A phenylalanine juts from a loop at one end of this site on the ImmA/IrrE family metallo-endopeptidase of Carnobacterium maltaromaticum, beside strands that mix hydrophobic and charged side chains.

Target: MFSEVNSLINSLYEKYEDLNPFSLSKKLNIEIKFVPFKDRPYGNVKIIFGEPIIFINMSKENEHFFICAHELYHAIAHKQLRYNYQTNIVAKAKMEIEANLFASHLIMNDYLLKYKTPPNNFLKLQTVYGLSDEMKDFF

Starting minibinder, 68 residues: SSRRLTRRERRALREKRELREATIEALTRIFIKIGDVSSEEEARRLDRAQDEVLARADQKLREIRRAV

A model of the two together, with the target as the first chain:
């Protein structure tokens, strides 16, 4: 849901004064490991001893910021005990939509904080964050 | 309360850290194989292998904690 995603982003910024997903992961004590996948998967989250670790596809260099933000949402949702609906196809699909909205809104908010104005077009976001053309649909 | 850890507690923390690193490496090897999966049956086998790695790590952690 849009309001839940925006509320989470606002609370993260209020607490950490940072919306970079790599910096946020560090501040939340969430480990990140780059993995030499070929094409897929783009990323994944696993829970080890109650603590999440984010795996990012090393070969998706243009997408690392977005992938990290997407997986960070899953890691945070686990800490909030919202993860138990993974076995339901409808709930799993909703979770993926939420993760994509979180990633796109995090990027938009980070851009606004840095540049004090909305981006004129998607190309400016691509230049700053290394986004692929396929990610345009999330913005 | 004292902030200093006993010798047993320090060993348990070191062993936990080493176990976490080993678990991450085991999962990494499985993820690399998932990137090359050619069948749904193999994908399910690799998903089960991930679950087994995590379950074994949890069991080993319980043993480490029992020793403290």
């Amino acid at each position: 849901m849009f309001s839940e995603v925006n509320s989470l982003i606002n609370s993260l910024y209020e607490k950490y004064e940072d919306l970079n997903p790599f910096s946020l992961s560090k501040k939340l004590n969430i480990e990140i490991k780059f993995v030499p996948f070929k094409d897929r998967p783009y990323g994944n989250v696993k829970i080890i001893f109650g603590e999440p670790i984010i795996f990012i596809n090393m070969s998706k260099e243009n997408e690392h910021f977005f992938i990290c933000a997407h997986e960070l949402y899953h890691a945070i949702a686990h800490k909030q005990l919202r993860y138990n609906y993974q076995t339901n196809i409808v709930a799993k699909a909703k979770m993926e939509i939420e993760a994509n909205l979180f990633a796109s809104h995090l990027i938009m908010n980070d851009y606004l904080l840095k540049y004090k104005t909305p981006p004129n077009n998607f190309l400016k976001l691509q230049t700053v964050y290394g986004l692929s053309d396929e990610m345009k649909d999330f913005f | 309360s004292s902030r200093r850890l006993t010798r047993r507690e320090r060993r348990a923390l070191r062993e936990k850290r080493e176990l976490r690193e080993a678990t991450i490496e085991a999962l990494t090897r499985i993820f690399i194989k998932i990137g090359d999966v050619s069948s749904e049956e193999e994908a399910r086998r690799l998903d089960r292998a991930q679950d087994e790695v995590l379950a074994r790590a949890d069991q080993k952690l319980r043993e480490i904690r029992r020793a403290v």

That residue, target Phe49, meets both binder helices, and helix 1 continues across the strands. Each step makes one or more swaps in the parent sequence, the best binder so far. All structures and outcomes here are computed, and none is measured.

Problem 1. My budget covers only variants predicted to improve binding. Does p.Leu19Phe/p.Ile24Phe/p.Glu25Asn/p.Leu27Met qualify?

Solution. It doesn't; predicted binding falls sharply. In helix 1, Leu19 originally meets target Phe49, Ile24 and Leu27 cover the strands, and Glu25 pairs with target Lys33. The variant cannot be placed reliably, so crowding and loss of charge are only possible causes.

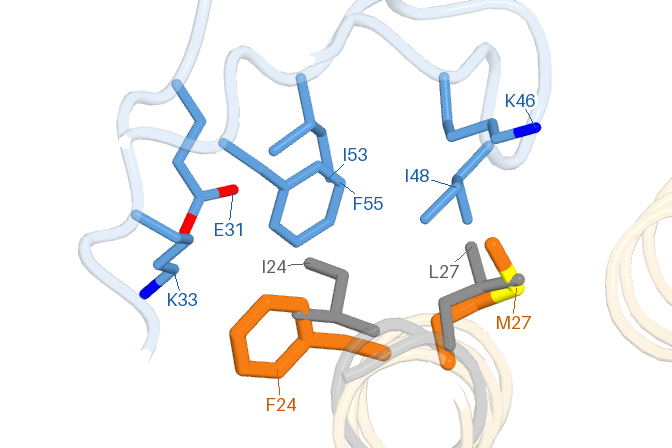
Swaps p.Ile24Phe/p.Leu27Met, with old side chains gray, new ones orange, and target residues including Lys33, Ile48 and Phe55 blue. The close-ups each come from a single predicted structure, whose polar contacts are dashed; only those that persist from model to model count as bonds in the text.

Problem 2. Is p.Lys16Leu predicted to improve on the parent sequence?

Solution. No, it is a large setback. Binder Lys16 lies against target Phe49, and with leucine no dependable pose emerges. Lysine may suit this spot because its long stem can touch the ring while its charge stays in water.

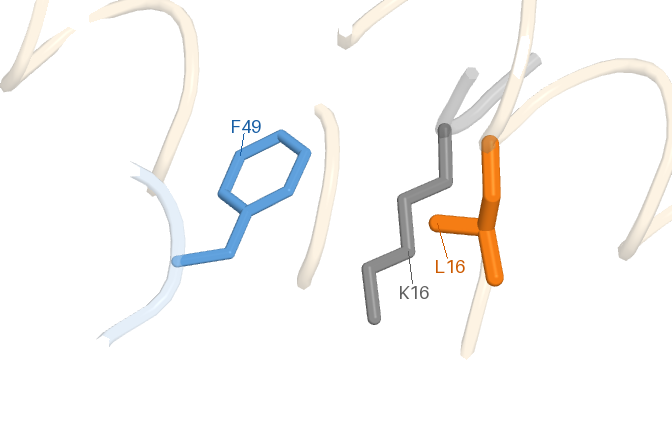
The p.Lys16Leu swap beside target Phe49.

Problem 3. What is the expected binding outcome of p.Ile32Val?

Solution. Probably much improved binding. Ile32 in helix 1 rests on target Pro36, which valine, one carbon smaller, only grazes. Binder Arg20 and Leu27 also lose their packing against target Ile48, so the contacts do not explain the gain. This variant becomes the parent sequence.

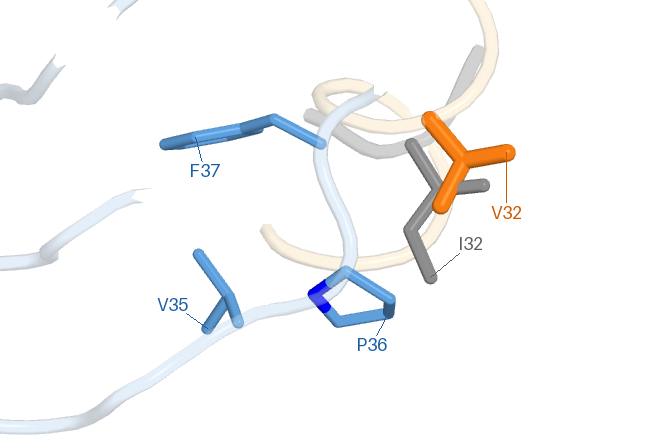
The p.Ile32Val swap near target Val35, Pro36 and Phe37.

Problem 4. Up, down, or flat: predicted binding after p.Arg20Ile/p.Glu21Ala/p.Phe31Met/p.Val32Ile?

Solution. Far down. Binder Ile20 still touches target Phe49 but cannot replace arginine's salt bridge to target Glu31. Binder Met31 and Ile32 both broaden their contacts, to no avail. The broken bridge is a plausible cause, though no swap is isolated.

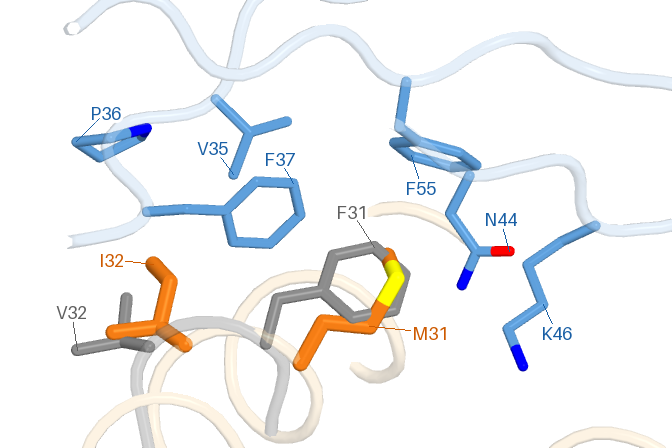
Swaps p.Phe31Met/p.Val32Ile near target Pro36, Phe37 and Phe55.

Problem 5. Categorise the prediction for p.Leu19Ile/p.Glu21Ala: affinity-enhancing, affinity-reducing, or affinity-neutral.

Solution. Affinity-reducing. Binder Ile19 keeps leucine's contact with target Phe49, and Ala21 removes a negative charge near target Glu31, so the contacts offer no clear explanation. Isoleucine's branching near the backbone may suit the helix less well.

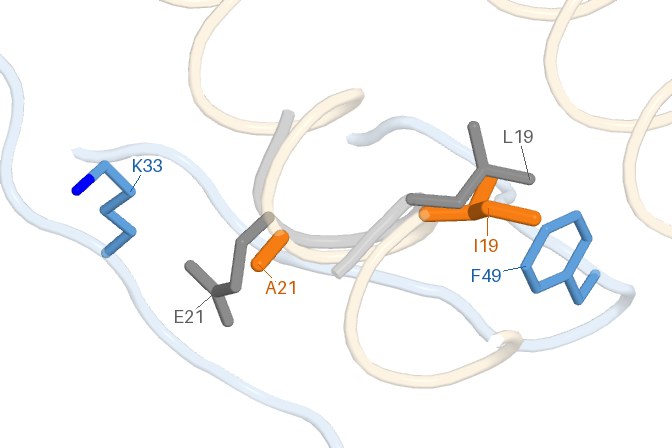
Swaps p.Leu19Ile/p.Glu21Ala with target Lys33 and Phe49.

Problem 6. I can afford only predicted gains in binding. Does p.Arg20Trp/p.Leu54Trp qualify?

Solution. It doesn't; predicted binding drops steeply. Binder Arg20 bridges to target Glu31, while Leu54 in helix 2 skims target Lys46, Ile47 and Ile48. Tryptophan has no charge and may be too bulky, but the variant's placement is too uncertain to tell.

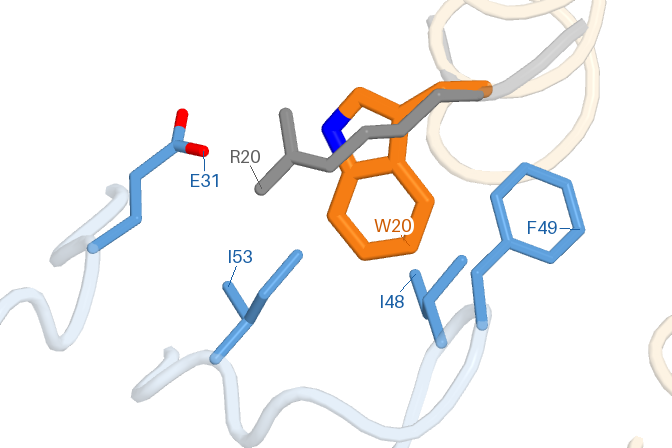
The p.Arg20Trp swap, laid onto the earlier pose, near target Glu31, Ile48 and Phe49.

Problem 7. Would you expect p.Lys16Tyr/p.Leu27Tyr/p.Phe31Tyr/p.Leu54Met to improve on the parent sequence?

Solution. No, it fares far worse. Every new side chain touches the target, and binder Tyr31 hydrogen-bonds to target Asn44. However, binder Thr23, Ile24 and Gln50 lose their respective contacts with target Ile48, Phe55 and Lys46. The added bulk may unseat these neighbours.

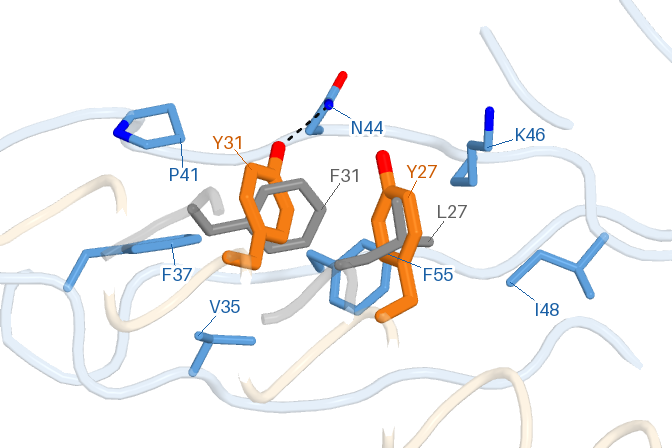
Swaps p.Leu27Tyr/p.Phe31Tyr near target Asn44, Lys46 and Phe55.

Problem 8. What should we expect from p.Glu21Asp/p.Phe31Trp/p.Leu54His/p.Ala57Val?

Solution. Probably greatly diminished binding. Binder Trp31 and Val57 keep their predecessors' partners, but Asp21 and His54 make no lasting contact. Elsewhere, binder Thr23 and Leu27 lose packing, and Asp36 loses a salt bridge to target Lys38. Larger side chains may be propping the surfaces apart.

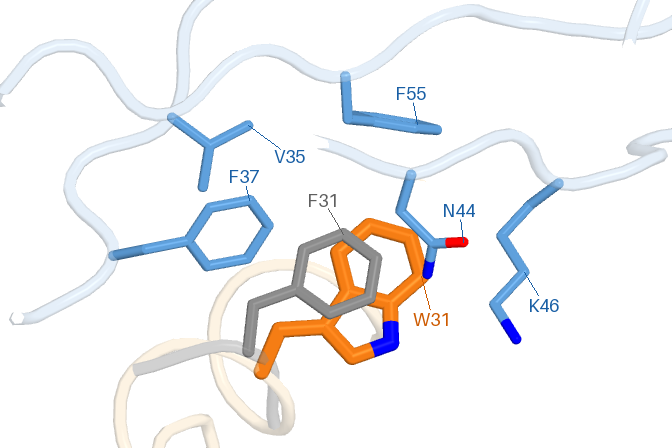
The p.Phe31Trp swap among target Phe37, Lys46 and Phe55.

Problem 9. Up, down, or flat: modelled binding after p.Val32Ile/p.Leu61Phe?

Solution. Down. Binder Ile32 again presses on target Pro36, and Phe61 in helix 2 meets target Phe49 as leucine does. Undoing step 3 is a likely cost, although the two swaps cannot be separated here.

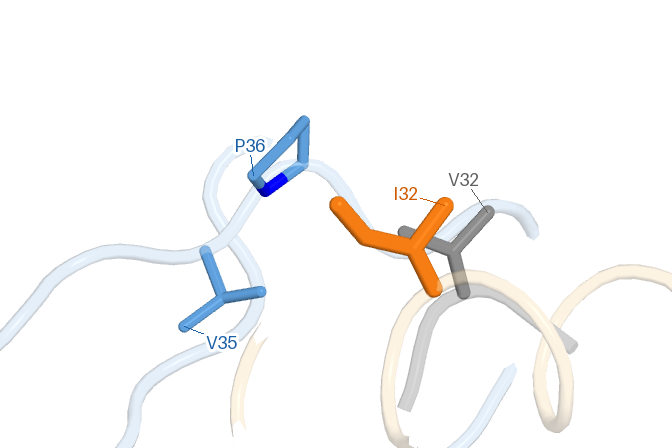
The p.Val32Ile swap beside target Val35 and Pro36.

Problem 10. Is p.Phe31His predicted to be affinity-enhancing, affinity-reducing, or affinity-neutral?

Solution. Affinity-reducing. Like phenylalanine, histidine sits among target Phe37, Lys46 and Phe55, but binder Ile24 loses touch with that last ring. A polar side chain probably suits this largely hydrophobic patch less well.

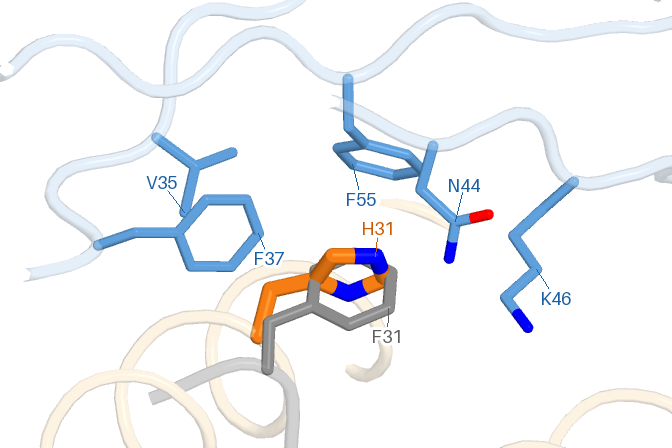
The p.Phe31His swap among target Phe37, Lys46 and Phe55.

Problem 11. Only predicted improvements get funded. Does p.Lys16Met/p.Arg20Ala/p.Gln50Asn/p.Leu54Phe qualify?

Solution. It doesn't; computed binding goes far down. The swaps replace binder side chains that touch target Phe49, pair with target Glu31 and hydrogen-bond to target Lys46. No trustworthy pose results, so the blame cannot be divided, though replacing Lys16 alone is costly in step 2.

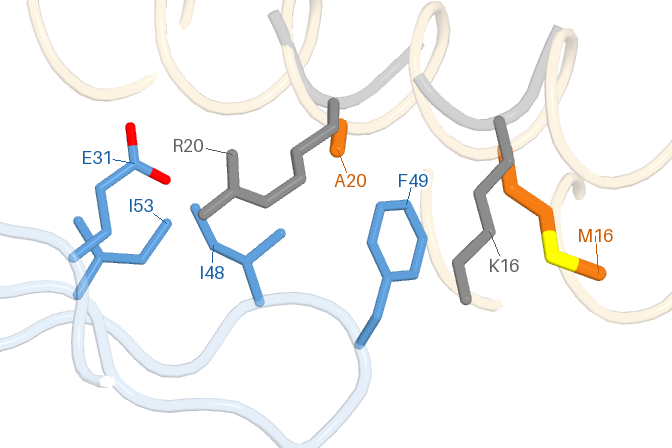
Swaps p.Lys16Met/p.Arg20Ala near target Glu31, Ile48 and Phe49.

Problem 12. Could you tell me whether p.Thr28Ala is predicted to beat the parent sequence?

Solution. No, they are roughly equal. Either side chain in helix 1 rests against target Val35, suggesting that threonine's hydroxyl contributes little. The swap is not kept at this step.

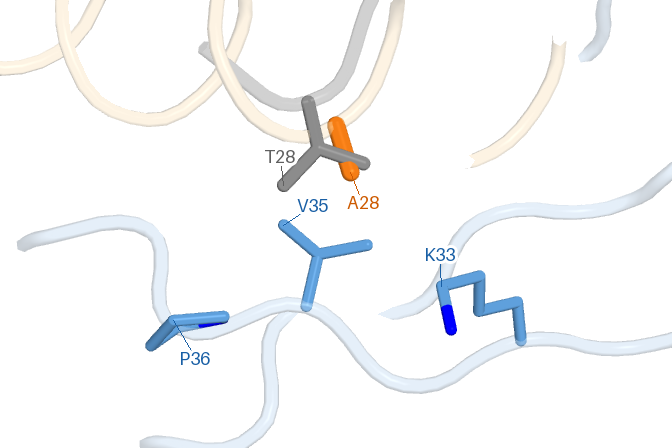
The p.Thr28Ala swap near target Lys33, Val35 and Pro36.

Problem 13. What is the expected binding outcome of p.Thr23Ile/p.Val37Thr?

Solution. Probably improved binding. Binder Thr23 touches target Ile48, whereas isoleucine also reaches Phe49, a good match for two nonpolar partners. In the binder's loop, Val37 has no stable partner, but Thr37 makes a backbone hydrogen bond to target Arg40. Either swap may help, and both join the parent sequence.

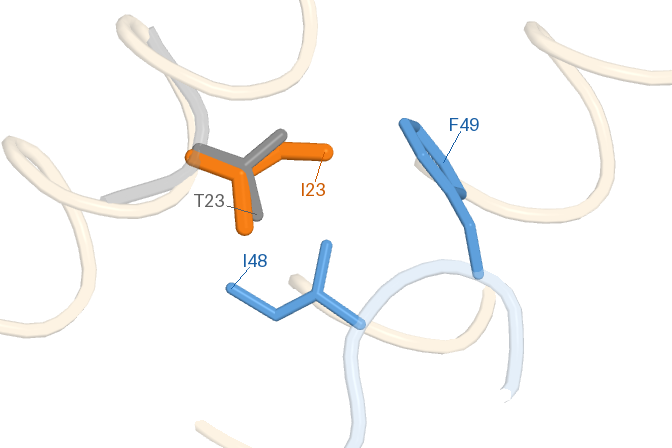
The p.Thr23Ile swap beside target Ile48 and Phe49.

Problem 14. Up, down, or flat: predicted binding after p.Arg20Lys/p.Asp36Glu/p.Leu54Phe/p.Asp58Ala?

Solution. Sharply down. Binder Lys20 preserves the bridge to target Glu31, and binder Glu36 and Phe54 settle against target Lys38 and Lys46, respectively. Binder Ala58 no longer brushes target Phe49, and binder Leu27 and Phe31 shed some packing. These modest changes do not readily explain so large a fall.

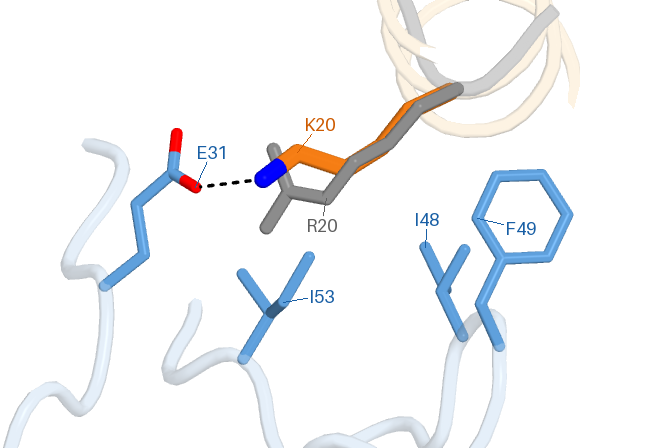
The p.Arg20Lys swap near target Glu31, Ile48 and Phe49.

Problem 15. Categorise the modelled effect of p.Gly35Asp on affinity: enhancing, reducing, or neutral.

Solution. Reducing. Gly35, late in helix 1, hardly reaches target Arg40. Aspartate contacts target Phe37 and hydrogen-bonds to the backbone of target Lys38, Asp39 and Arg40. Those bonds may not repay the cost of stripping water from a charge, or the binder may need glycine's flexibility.

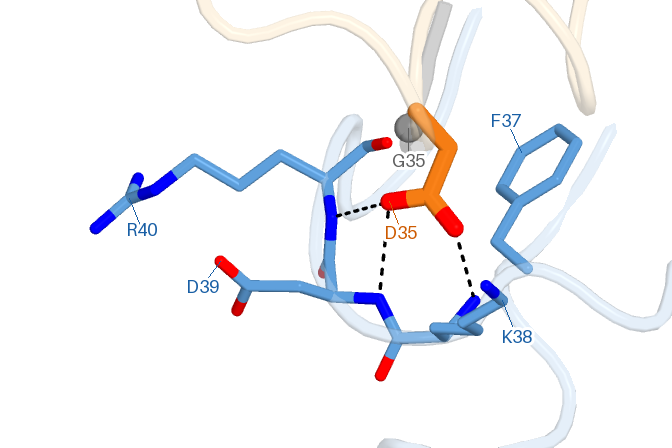
The p.Gly35Asp swap beside target Phe37, Lys38, Asp39 and Arg40.

Problem 16. My budget requires a predicted gain in binding. Does p.Gln59Ala qualify?

Solution. It doesn't; predicted binding is flat. Neither side chain at this helix 2 position holds a contact with the target, which probably explains the indifference. The parent sequence keeps glutamine.

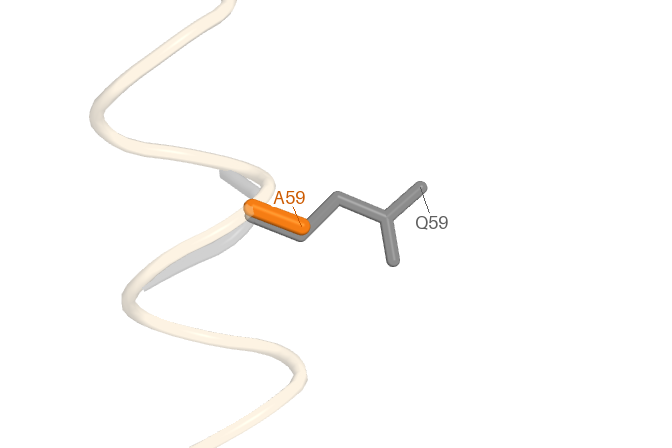
The p.Gln59Ala swap, with no target residue close enough to draw.

Problem 17. Is p.Glu21Gln/p.Thr28Ala/p.Phe31Leu/p.Leu54Tyr predicted to improve on the parent sequence?

Solution. Yes, it is an improvement. Binder Gln21 replaces a like-charge encounter with target Glu31 by a hydrogen bond. Binder Tyr54 bonds to the backbone of target Ile47, which leucine only skims. Binder Leu31 still occupies the aromatic patch, Ala28 stays on target Val35, and binder Arg20 gains bonds to the target backbone. The new polar pairings plausibly help, but none is isolated. All four swaps carry forward.

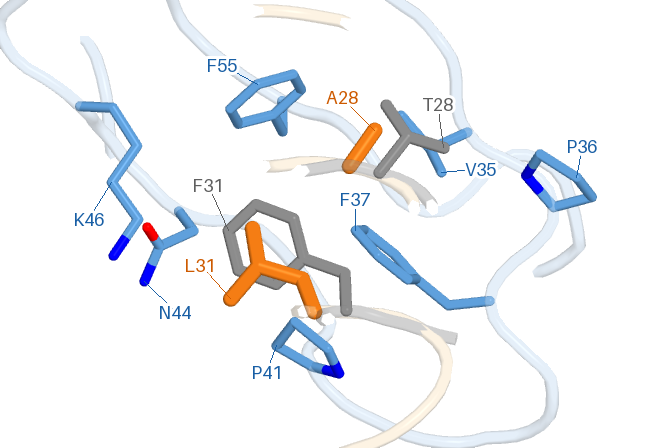
Swaps p.Thr28Ala/p.Phe31Leu near target Val35, Phe37 and Phe55.

Problem 18. What is the expected outcome of p.Arg29Ala/p.Val32Ile?

Solution. Probably unchanged binding. Binder position 29 has no steady partner either way. Val32 now touches target Phe37, and isoleucine adds target Val35 and Pro36 without evident benefit. Valine's earlier advantage may depend on its neighbours, or Ala29 may mask it. Neither swap is kept.

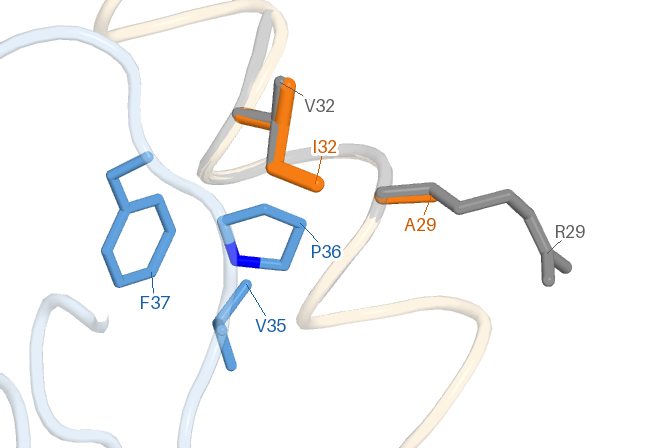
Swaps p.Arg29Ala/p.Val32Ile near target Val35, Pro36 and Phe37.

The best design comes from step 17 and carries p.Glu21Gln/p.Thr23Ile/p.Thr28Ala/p.Phe31Leu/p.Ile32Val/p.Val37Thr/p.Leu54Tyr. Its interface is modelled with confidence, and it is predicted to bind far better than the start.

Final sequence: SSRRLTRRERRALREKRELRQAIIEALARILVKIGDTSSEEEARRLDRAQDEVYARADQKLREIRRAV

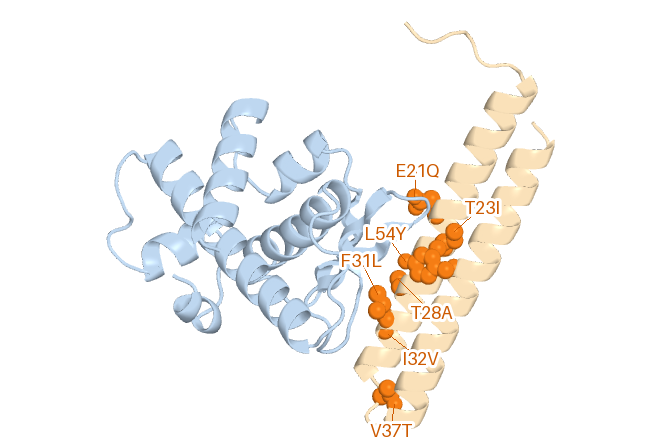
The final complex, with the target pale blue, the binder pale orange, and side chains that differ from the start as orange spheres.

The predictions favor a binder that surrounds target Phe49 with Lys16, Leu19, Ile23, Ala57 and Leu61, and covers the strands with nonpolar Ile24, Leu27 and Leu31. Binder position 28 accepts alanine or threonine. Valine is the safer choice at 32, although its advantage is not seen in every setting.

Around that core, they favor matched polar groups: binder Arg20 and neutral Gln21 facing target Glu31, binder Gln50 reaching target Lys46, and binder Tyr54 bonding to the backbone of target Ile47. Support for these comes from contacts and combined swaps.

In the binder, they disfavor leucine at 16, histidine at 31 and aspartate at 35, each tested alone. Every combination that replaces Arg20 also fares far worse, as do those that introduce several aromatic rings at once. Extra contacts alone are a poor guide to predicted binding on this target.